Target, a ryanodine receptor Ryr domain-containing protein: MDDAKLTAIARTVHEAMRGWVKAHDGTATPAWANAPKWMKDSSRESVLFAINNPDAPHSAQHDQWMEQKKRDGWTFGKTKDADKKTHPMLIPYDELPEFEQRKDAIVKALALSLSKPL

Starting antibody Fv: VH: EVQLQQSGPGLVKPSQTLSLTCAISGDFRDPEYTTWNWIRQSPSRGLEWLGRTNLRRGGDNDYAVSVKSRITINPDTSKNQFSLQLNSVTPEDTAVYYCARRLLLSMSFFDYDGMNVWGQGTMVTVSS VL: QAVVTQPASVSGSPGQSITISCTGTSSDIGDDDDVSWYQQHPGKAPKLIIYEVAPSNSGISYRFSGSKSGNTASLTISGLQAEDEANYYCSSEDYLNSFGGGTKVTVL

Predicted starting complex, target first:
């Protein structure tokens, strides 16, 4: 898959997540055109992860993120606090709010569907 | 369209308690990972975070070391409000006080995190 | 106690690019930690800045961009305009949303 196609899929995923957050919380997050490079890169990484792991469960991205955070010394806390290294989402995927679980599932579904030849 | 509206007196005498309220209104759904914060600003000190509370998770407060012995932040979920009380004030507590919503959203491999909604500010003068 | 530091002021002419630095004093502007930037005009509340980490080949101009190198985060304002004249604050999560001292941007 060339870089232009990856970017187009990542833009679609980003805009879908932006709409999802707006519908749930009312918060306006940056549109793709105005999004920082790290947001764009994160969306590209999410797409690549899904494409490279098509048979992994929906929890796979969350599980990998948790492993890295725990390796870096982070633990569960009710509030994100970089000083104490606590994060409220350092819990099993099935215990996340449904809103958070569905985001991962939607990202994977879009990435796999749009990466396939028509 | 979440809005934060502040209220409270603008003049407080030394040694007394500063008390402010922040009301939350608008088309609002309280996300799981939102905190409600107080920040103050003076010309000499810039922006200074004072503390936070979590309305949904109930009373998991955290306070800046500089004010920890004098500060209380109280959530009131029945009124969609949270308050600031700062005891034993001195003229050095003179500042514009802001309330702010900090929102944490997971976006795959990154967090969207920051004080994304602010109240209008309340100028508080501590003077005899 | 670790804090983030910023220059007191930066100035530029309309159309120029300027850069504001935010330096950690105890190593905690690393790869894992985010620095957030806030813009504040006189008499108004601060506003969270969302910025693009340069460069981008998209052809879409977003005048605010950020970068990190070592323990220093930077905010670059391209195509400086009069409305960019404001105070700019960085915030590190390492110290309970500790804010930098602020940088006054002056447009000449």
């Amino acid at each position: 898959m060339d870089d232009a196609k990856l970017t187009a899929i990542a833009r679609t995923v980003h805009e879908a997540m932006r709409g999802w957050v707006k519908a749930h919380d009312g918060t306006a997050t940056p549109a793709w055109a105005n999004a920082p490079k790290w947001m764009k890169d994160s969306s590209r990484e999410s797409v690549l992860f899904a494409i490279n792991n098509p048979d992994a469960p929906h929890s796979a991205q969350h599980d990998q993120w948790m492993e890295q955070k725990k390796r870096d010394g982070w633990t569960f806390g009710k509030t994100k606090d970089a000083d104490k290294k606590t994060h409220p989402m350092l819990i099993p995927y099935d215990e996340l709010p449904e809103f958070e679980q569905r985001k991962d599932a939607i990202v994977k579904a879009l990435a796999l569907s749009l990466s396939k030849p028509l | 369209e979440v809005q934060l509206q502040q209220s409270g007196p603008g003049l407080v005498k030394p040694s007394q308690t500063l008390s402010l309220t922040c009301a939350i209104s608008g088309d609002f759904r309280d996300p799981e990972y939102t905190t409600w914060n107080w920040i103050r600003q003076s010309p000499s000190r810039g922006l200074e975070w004072l503390g936070r509370t979590n309305l949904r998770r109930g009373g998991d407060n955290d306070y800046a070391v500089s004010v920890k012995s004098r500060i209380t932040i109280n959530p009131d979920t029945s009124k969609n409000q949270f308050s600031l009380q700062l005891n034993s004030v001195t003229p050095e507590d003179t500042a514009v006080y802001y309330c702010a919503r900090r929102l944490l959203l997971s976006m795959s491999f990154f967090d969207y995190d920051g004080m994304n909604v602010w109240g209008q500010g309340t100028m508080v003068t501590v003077s005899s | 106690q670790a804090v983030v530091t910023q220059p007191a002021s930066v100035s530029g002419s309309p159309g120029q690019s300027i850069t504001i630095s935010c330096t950690g004093t105890s190593s905690d502007i690393g790869d894992d930690d985010d620095v957030s930037w806030y813009q504040q005009h006189p008499g108004k509340a601060p506003k969270l800045i969302i910025y693009e980490v340069a460069p981008s080949n998209s052809g879409i101009s977003y005048r605010f961009s950020g970068s990190k190198s070592g323990n220093t985060a930077s905010l670059t304002i391209s195509g400086l305009q009069a409305e960019d004249e404001a105070n700019y604050y960085c915030s590190s999560e390492d110290y309970l949303n500790s804010f930098g001292g602020g940088t006054k941007v002056t447009v000449l």

The site was largely helical, with one flank formed by the target loop carrying Lys80, His87, Pro88 and Met89. Heavy-chain CDR-H3 made most of the contacts, while the light chain lay near target Pro36, Trp38 and Lys80. Numbering is sequential along each chain and follows no antibody scheme. All structures and binding outcomes here came from computation, not experiment.

Trial 1 changed heavy-chain methionine 107, whose backbone hydrogen-bonded to target Ser42, to tryptophan. Binding was computed to be tighter than in the starting design. Trp107 lay against target His14, Met17, Arg18 and Thr29, suggesting that the broad indole filled a pocket that methionine had left largely empty. This variant became the parent, the best design so far and the basis for the next change.

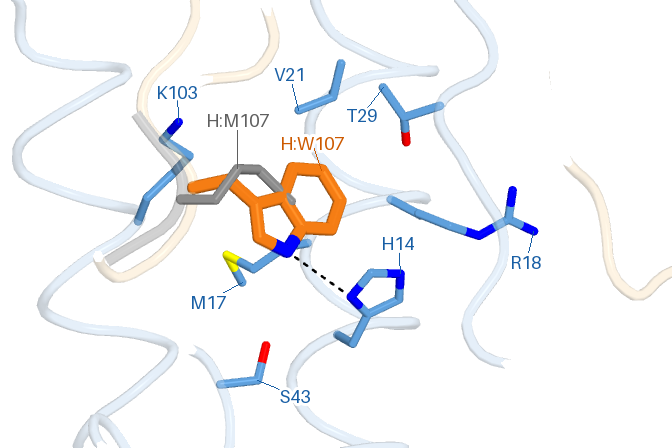
Heavy-chain methionine 107 (gray) to tryptophan (orange), with target residues including His14, Met17, Arg18 and Thr29 in blue. Each close-up shows one of several predicted models, with close polar atoms joined by dashes; the text counts only contacts that most of the models share.

Trial 2 changed heavy-chain arginine 29 to leucine in CDR-H1, where arginine touched target His24 and hydrogen-bonded to its backbone. Our model estimated that binding was greatly diminished, and the parent was kept. Leu29 could not be placed reliably, so the loss of arginine's hydrogen bond was only a possible explanation.

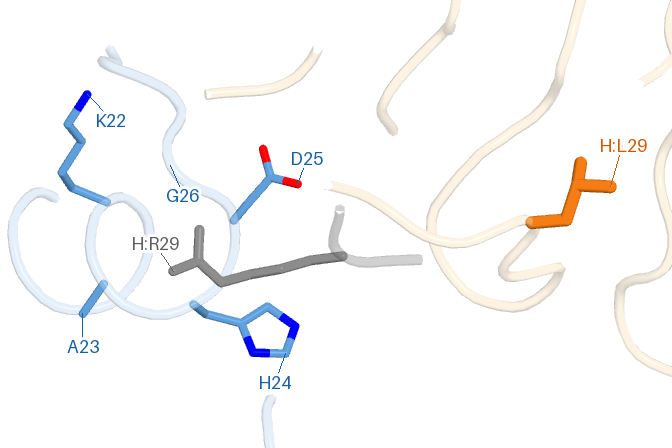
Heavy-chain arginine 29 to leucine, overlaid on the parent's pose, near target Ala23, His24 and Asp25.

Trial 3 changed heavy-chain serine 106, which hydrogen-bonded to target Glu100 and Lys103, to arginine. The predicted effect on binding was favorable, and the change was carried forward. Arg106 kept a backbone hydrogen bond to target Lys103, rested against Trp65 and Met89, and formed a salt bridge with Asp104. Its length and positive charge probably suited a patch that was both nonpolar and acidic.

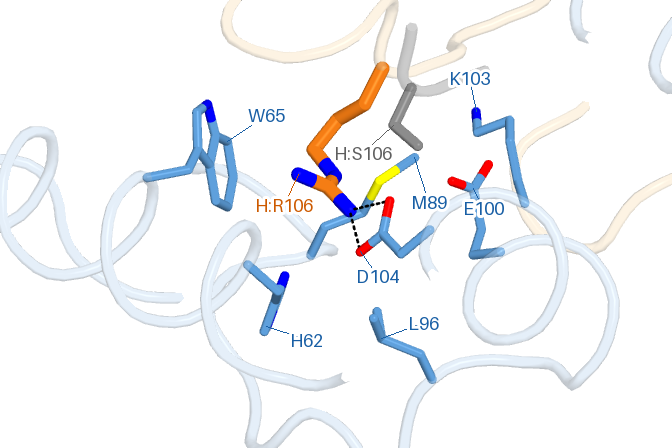
Heavy-chain serine 106 to arginine, with target Trp65, Met89, Glu100, Lys103 and Asp104.

Trial 4 changed heavy-chain leucine 104, which sat against target Lys80, His87, Pro88 and Met89, to valine. The computed verdict was an impaired binder, and leucine stayed. Val104 still reached target Lys80 and Met89 but not His87 or Pro88, so it apparently fitted this loop less fully.

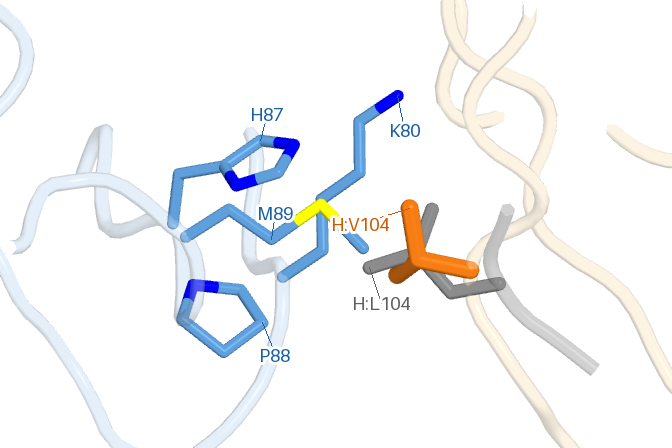
Heavy-chain leucine 104 to valine, with target Lys80, His87, Pro88 and Met89.

Trial 5 changed heavy-chain leucine 104 to aspartate, against the same target loop. Much weaker binding was computed, and the change was dropped. Asp104 hydrogen-bonded to target His87 but made none of leucine's packing contacts. That bond probably could not repay the cost of placing a charge against a largely nonpolar surface.

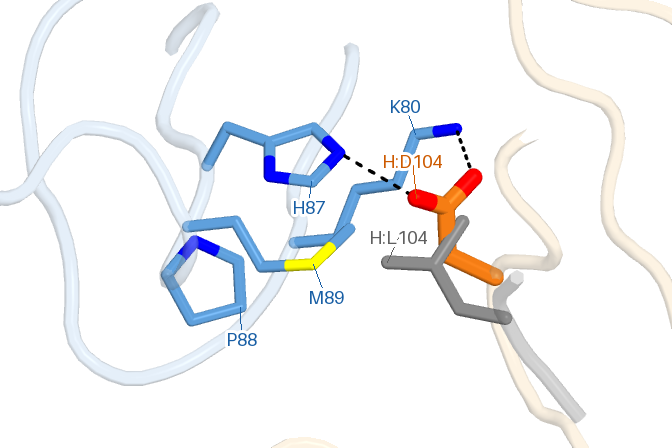
Heavy-chain leucine 104 to aspartate, with target Lys80, His87, Pro88 and Met89.

Trial 6 changed light-chain aspartate 94 to glycine in CDR-L3, where the carboxylate lay close to target Asp81 and Asp83. Our model estimated that this boosted binding, and the variant became the parent. Gly94 only grazed target Asp81, Ala82 and Asp83, while heavy-chain Asp113 gained a salt bridge with target Lys80. Relief of charge repulsion was the likely benefit.

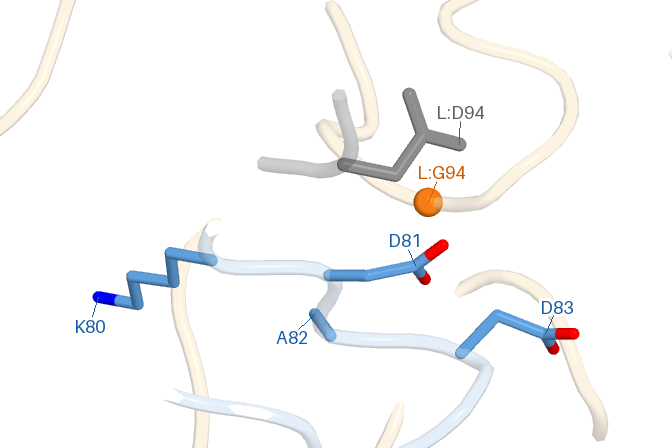
Light-chain aspartate 94 to glycine, with target Lys80, Asp81, Ala82 and Asp83.

Trial 7 changed heavy-chain tryptophan 107 to tyrosine. Tryptophan contacted target His14, Met17, Arg18, Thr29 and Met39, with a backbone hydrogen bond to Ser42. The prediction for binding was unfavorable, and tryptophan stayed. Tyr107 touched only target His14, to which it also hydrogen-bonded, suggesting that the smaller ring could not span the pocket.

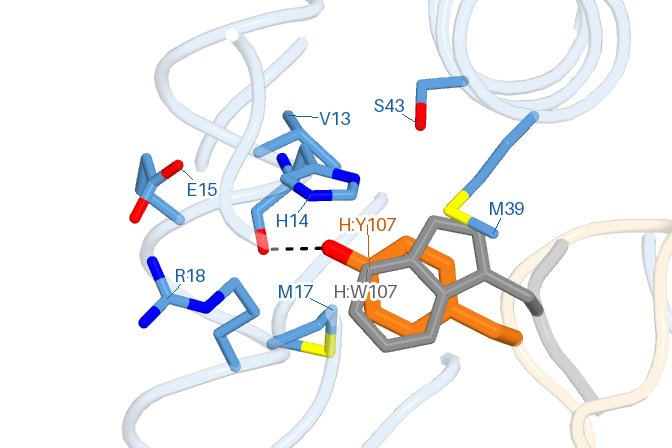
Heavy-chain tryptophan 107 to tyrosine, with target His14, Met17, Arg18 and Met39.

Trial 8 changed heavy-chain phenylalanine 109 to leucine. The ring lay against target Glu45, Phe49, Gln61 and Gln64, and the backbone hydrogen-bonded to Ser42. The variant was predicted to be an impaired binder and was set aside. Leu109 kept only the contacts with target Ser42 and Glu45, probably because it lacked the ring's reach and flat face.

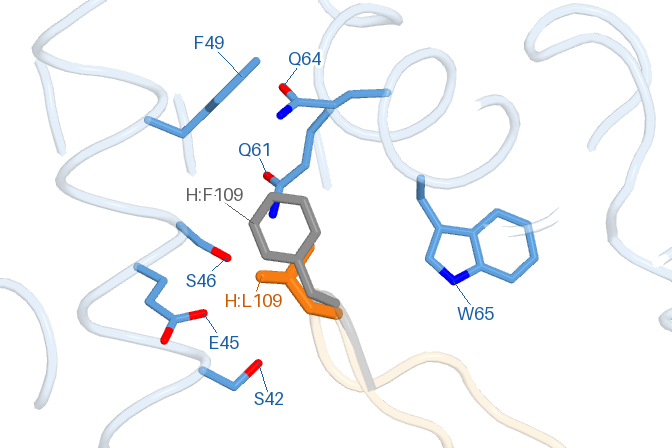
Heavy-chain phenylalanine 109 to leucine, with target Ser42, Glu45, Phe49, Gln61 and Gln64.

Trial 9 changed heavy-chain phenylalanine 109 to alanine, removing the ring from that same surface. Computed binding was far weaker, and the parent stood. Ala109 touched only target Ser42, the binder shifted its pose, and heavy-chain Trp107 lost contact with target Met39 and Ser42. The ring thus appeared to help seat neighboring parts of CDR-H3.

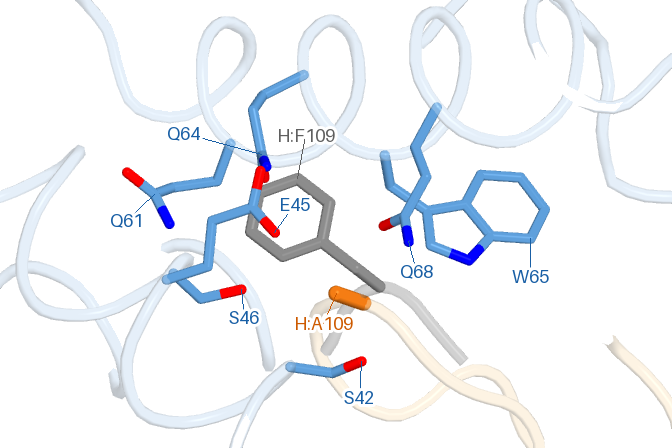
Heavy-chain phenylalanine 109 to alanine, with target Ser42, Glu45, Gln61 and Gln64.

Trial 10 changed heavy-chain tyrosine 112, which rested on target Thr29, to valine. Our model estimated diminished binding, so tyrosine was retained. Val112 merely brushed target Trp38 and was presumably too short to reach Thr29.

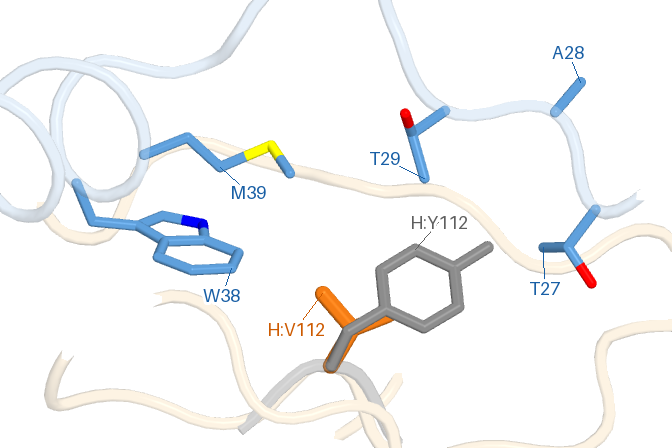
Heavy-chain tyrosine 112 to valine, with target Thr29, Trp38 and Met39.

Trial 11 changed light-chain tyrosine 95, whose backbone hydrogen-bonded to target Asp81, to isoleucine. The predicted effect was about neutral, and the parent was kept. Ile95 preserved that bond and added contacts with target Thr79 and Asp81. An interaction made through the backbone may have left the side chain's identity relatively unimportant.

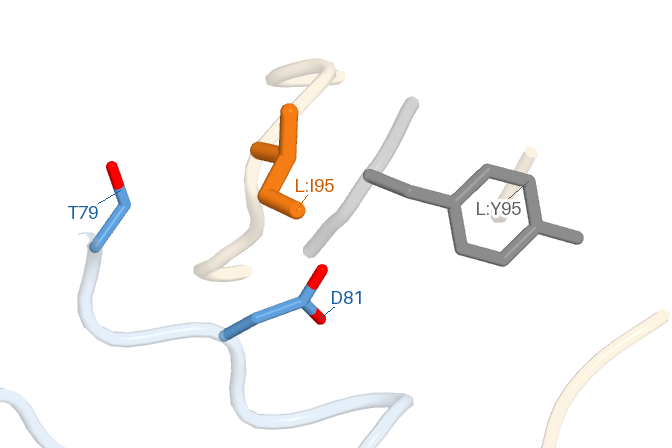
Light-chain tyrosine 95 to isoleucine, with the parent overlaid on the new pose, near target Thr79 and Asp81.

Trial 12 changed light-chain glutamate 52 to tyrosine in CDR-L2. Glutamate touched target Pro36 and Lys37 and hydrogen-bonded to the Lys37 backbone. The modelled verdict was a roughly equivalent binder, which was not adopted. Tyr52 made no consistent target contact, suggesting that glutamate's interactions had contributed little overall.

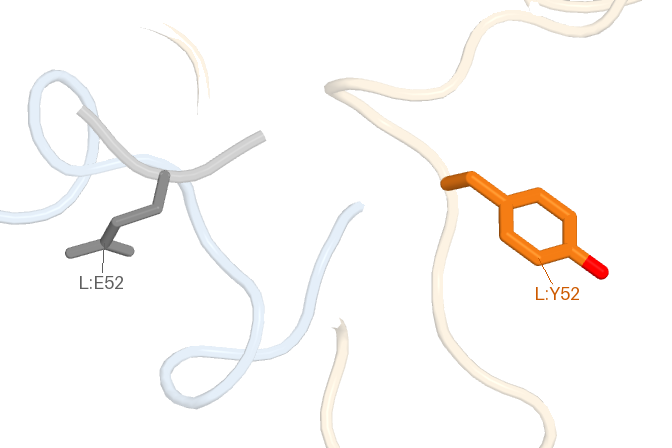
Light-chain glutamate 52 to tyrosine, with the parent overlaid on the new pose and no target residue near enough to show.

Trial 13 changed heavy-chain leucine 104, which in this parent touched target Lys80, Pro88 and Met89, to isoleucine. Weaker binding was computed, and leucine again stayed. Ile104 touched the same residues, so its own contacts did not explain the result. As with valine and aspartate, however, heavy-chain Glu32 lost contact with target Pro97 and heavy-chain Leu103 with target Thr27, hinting that leucine's shape helped position the surrounding loops.

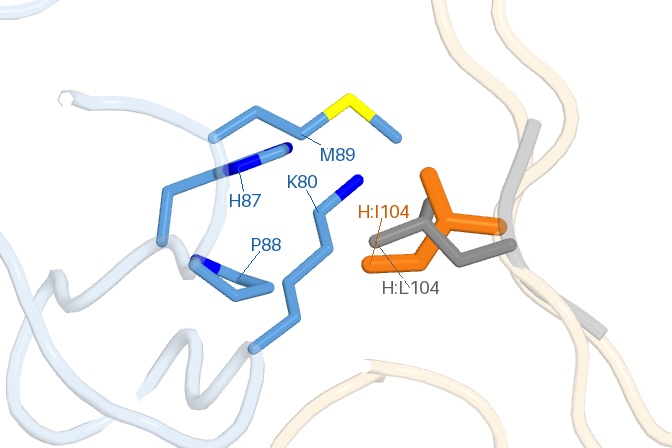
Heavy-chain leucine 104 to isoleucine, with target Lys80, His87, Pro88 and Met89.

Trial 14 changed light-chain aspartate 32 to histidine in CDR-L1, where aspartate lay near the like-charged target Asp72. Our model estimated little change in binding, and the parent was retained. His32 found no stable partner on the target. Any repulsion relieved here was perhaps too weak to matter.

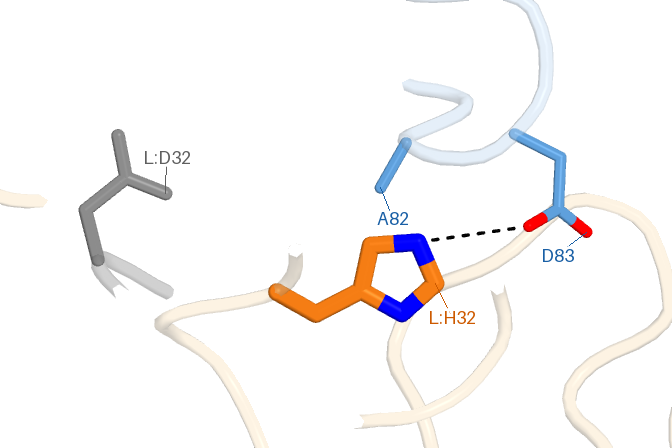
Light-chain aspartate 32 to histidine, with the parent overlaid on the new pose, near target Ala82 and Asp83.

Trial 15 changed heavy-chain tryptophan 107 to serine, withdrawing the indole from target His14, Met17, Arg18, Thr29 and Met39. The predicted effect was strongly unfavorable, and the change was discarded. Ser107 held no persistent target contact, and heavy-chain Phe109 lost its contacts with target Phe49 and Gln61. Emptying the pocket probably loosened the adjoining stretch of CDR-H3 too.

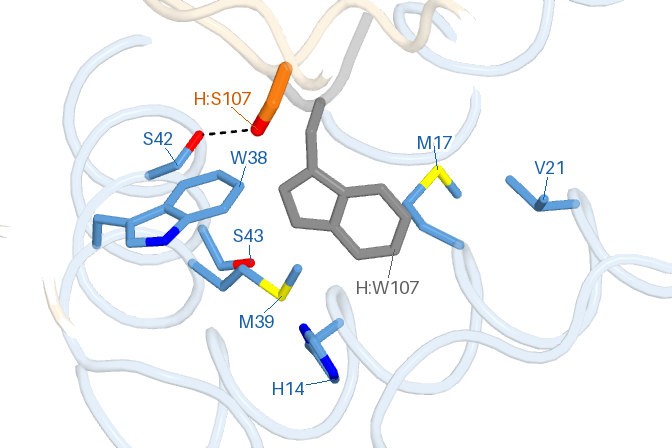
Heavy-chain tryptophan 107 to serine, with target His14, Met17, Met39 and Ser42.

Trial 16 changed heavy-chain aspartate 27, a CDR-H1 residue that only skimmed target Asp25 and Gly26, to glutamine. The computed verdict was an essentially equivalent binder, and the parent was kept. Gln27 lay against target Asp25, a contact apparently too peripheral to help.

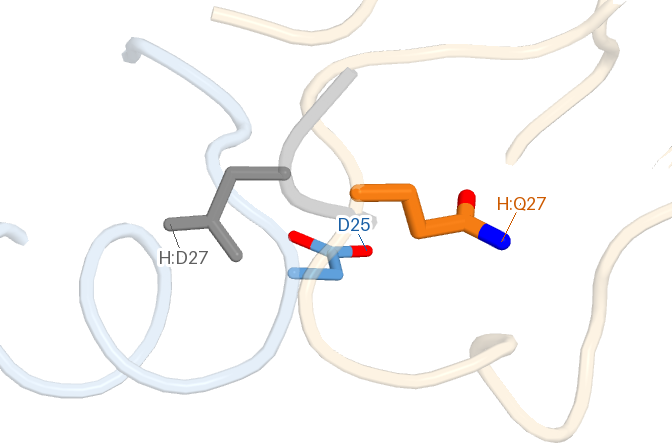
Heavy-chain aspartate 27 to glutamine, with target Asp25.

The best design overall came from trial 6 and combined heavy-chain methionine 107 to tryptophan, heavy-chain serine 106 to arginine and light-chain aspartate 94 to glycine. It was predicted to bind far better than the starting design, with moderate confidence in the modelled interface.

Final antibody Fv: VH: EVQLQQSGPGLVKPSQTLSLTCAISGDFRDPEYTTWNWIRQSPSRGLEWLGRTNLRRGGDNDYAVSVKSRITINPDTSKNQFSLQLNSVTPEDTAVYYCARRLLLRWSFFDYDGMNVWGQGTMVTVSS VL: QAVVTQPASVSGSPGQSITISCTGTSSDIGDDDDVSWYQQHPGKAPKLIIYEVAPSNSGISYRFSGSKSGNTASLTISGLQAEDEANYYCSSEGYLNSFGGGTKVTVL

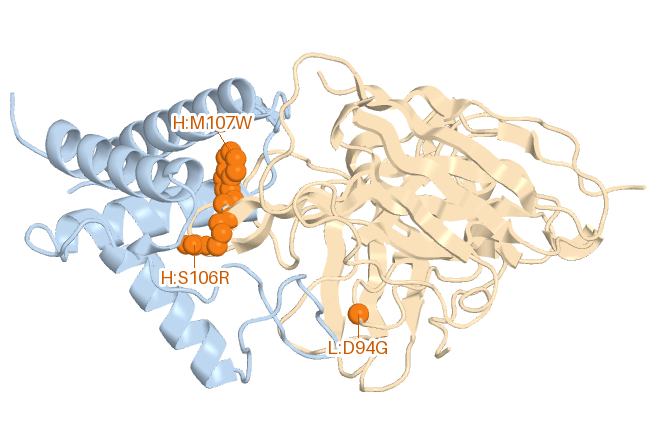
The final complex, with the target in pale blue, the binder in pale orange and the changed side chains as orange spheres.

For this target, the predictions favored an interface carried by heavy-chain CDR-H3. They favored tryptophan at position 107 to fill the pocket around target His14, Met17 and Arg18, and phenylalanine at 109 to reach target Phe49 and Gln61. Heavy-chain position 104 was best served by leucine against target Pro88 and Met89, 106 by a long, positive arginine beside target Trp65, and 112 by tyrosine against target Thr29. Outside CDR-H3, they favored keeping heavy-chain Arg29 and removing the acid at light-chain position 94, near target Asp81 and Asp83. Heavy-chain position 27 and light-chain positions 32, 52 and 95 each tolerated the one change tried. The predictions argued against smaller side chains at heavy-chain positions 107, 109 and 112, and against a β-branched or, especially, an acidic residue at heavy-chain position 104.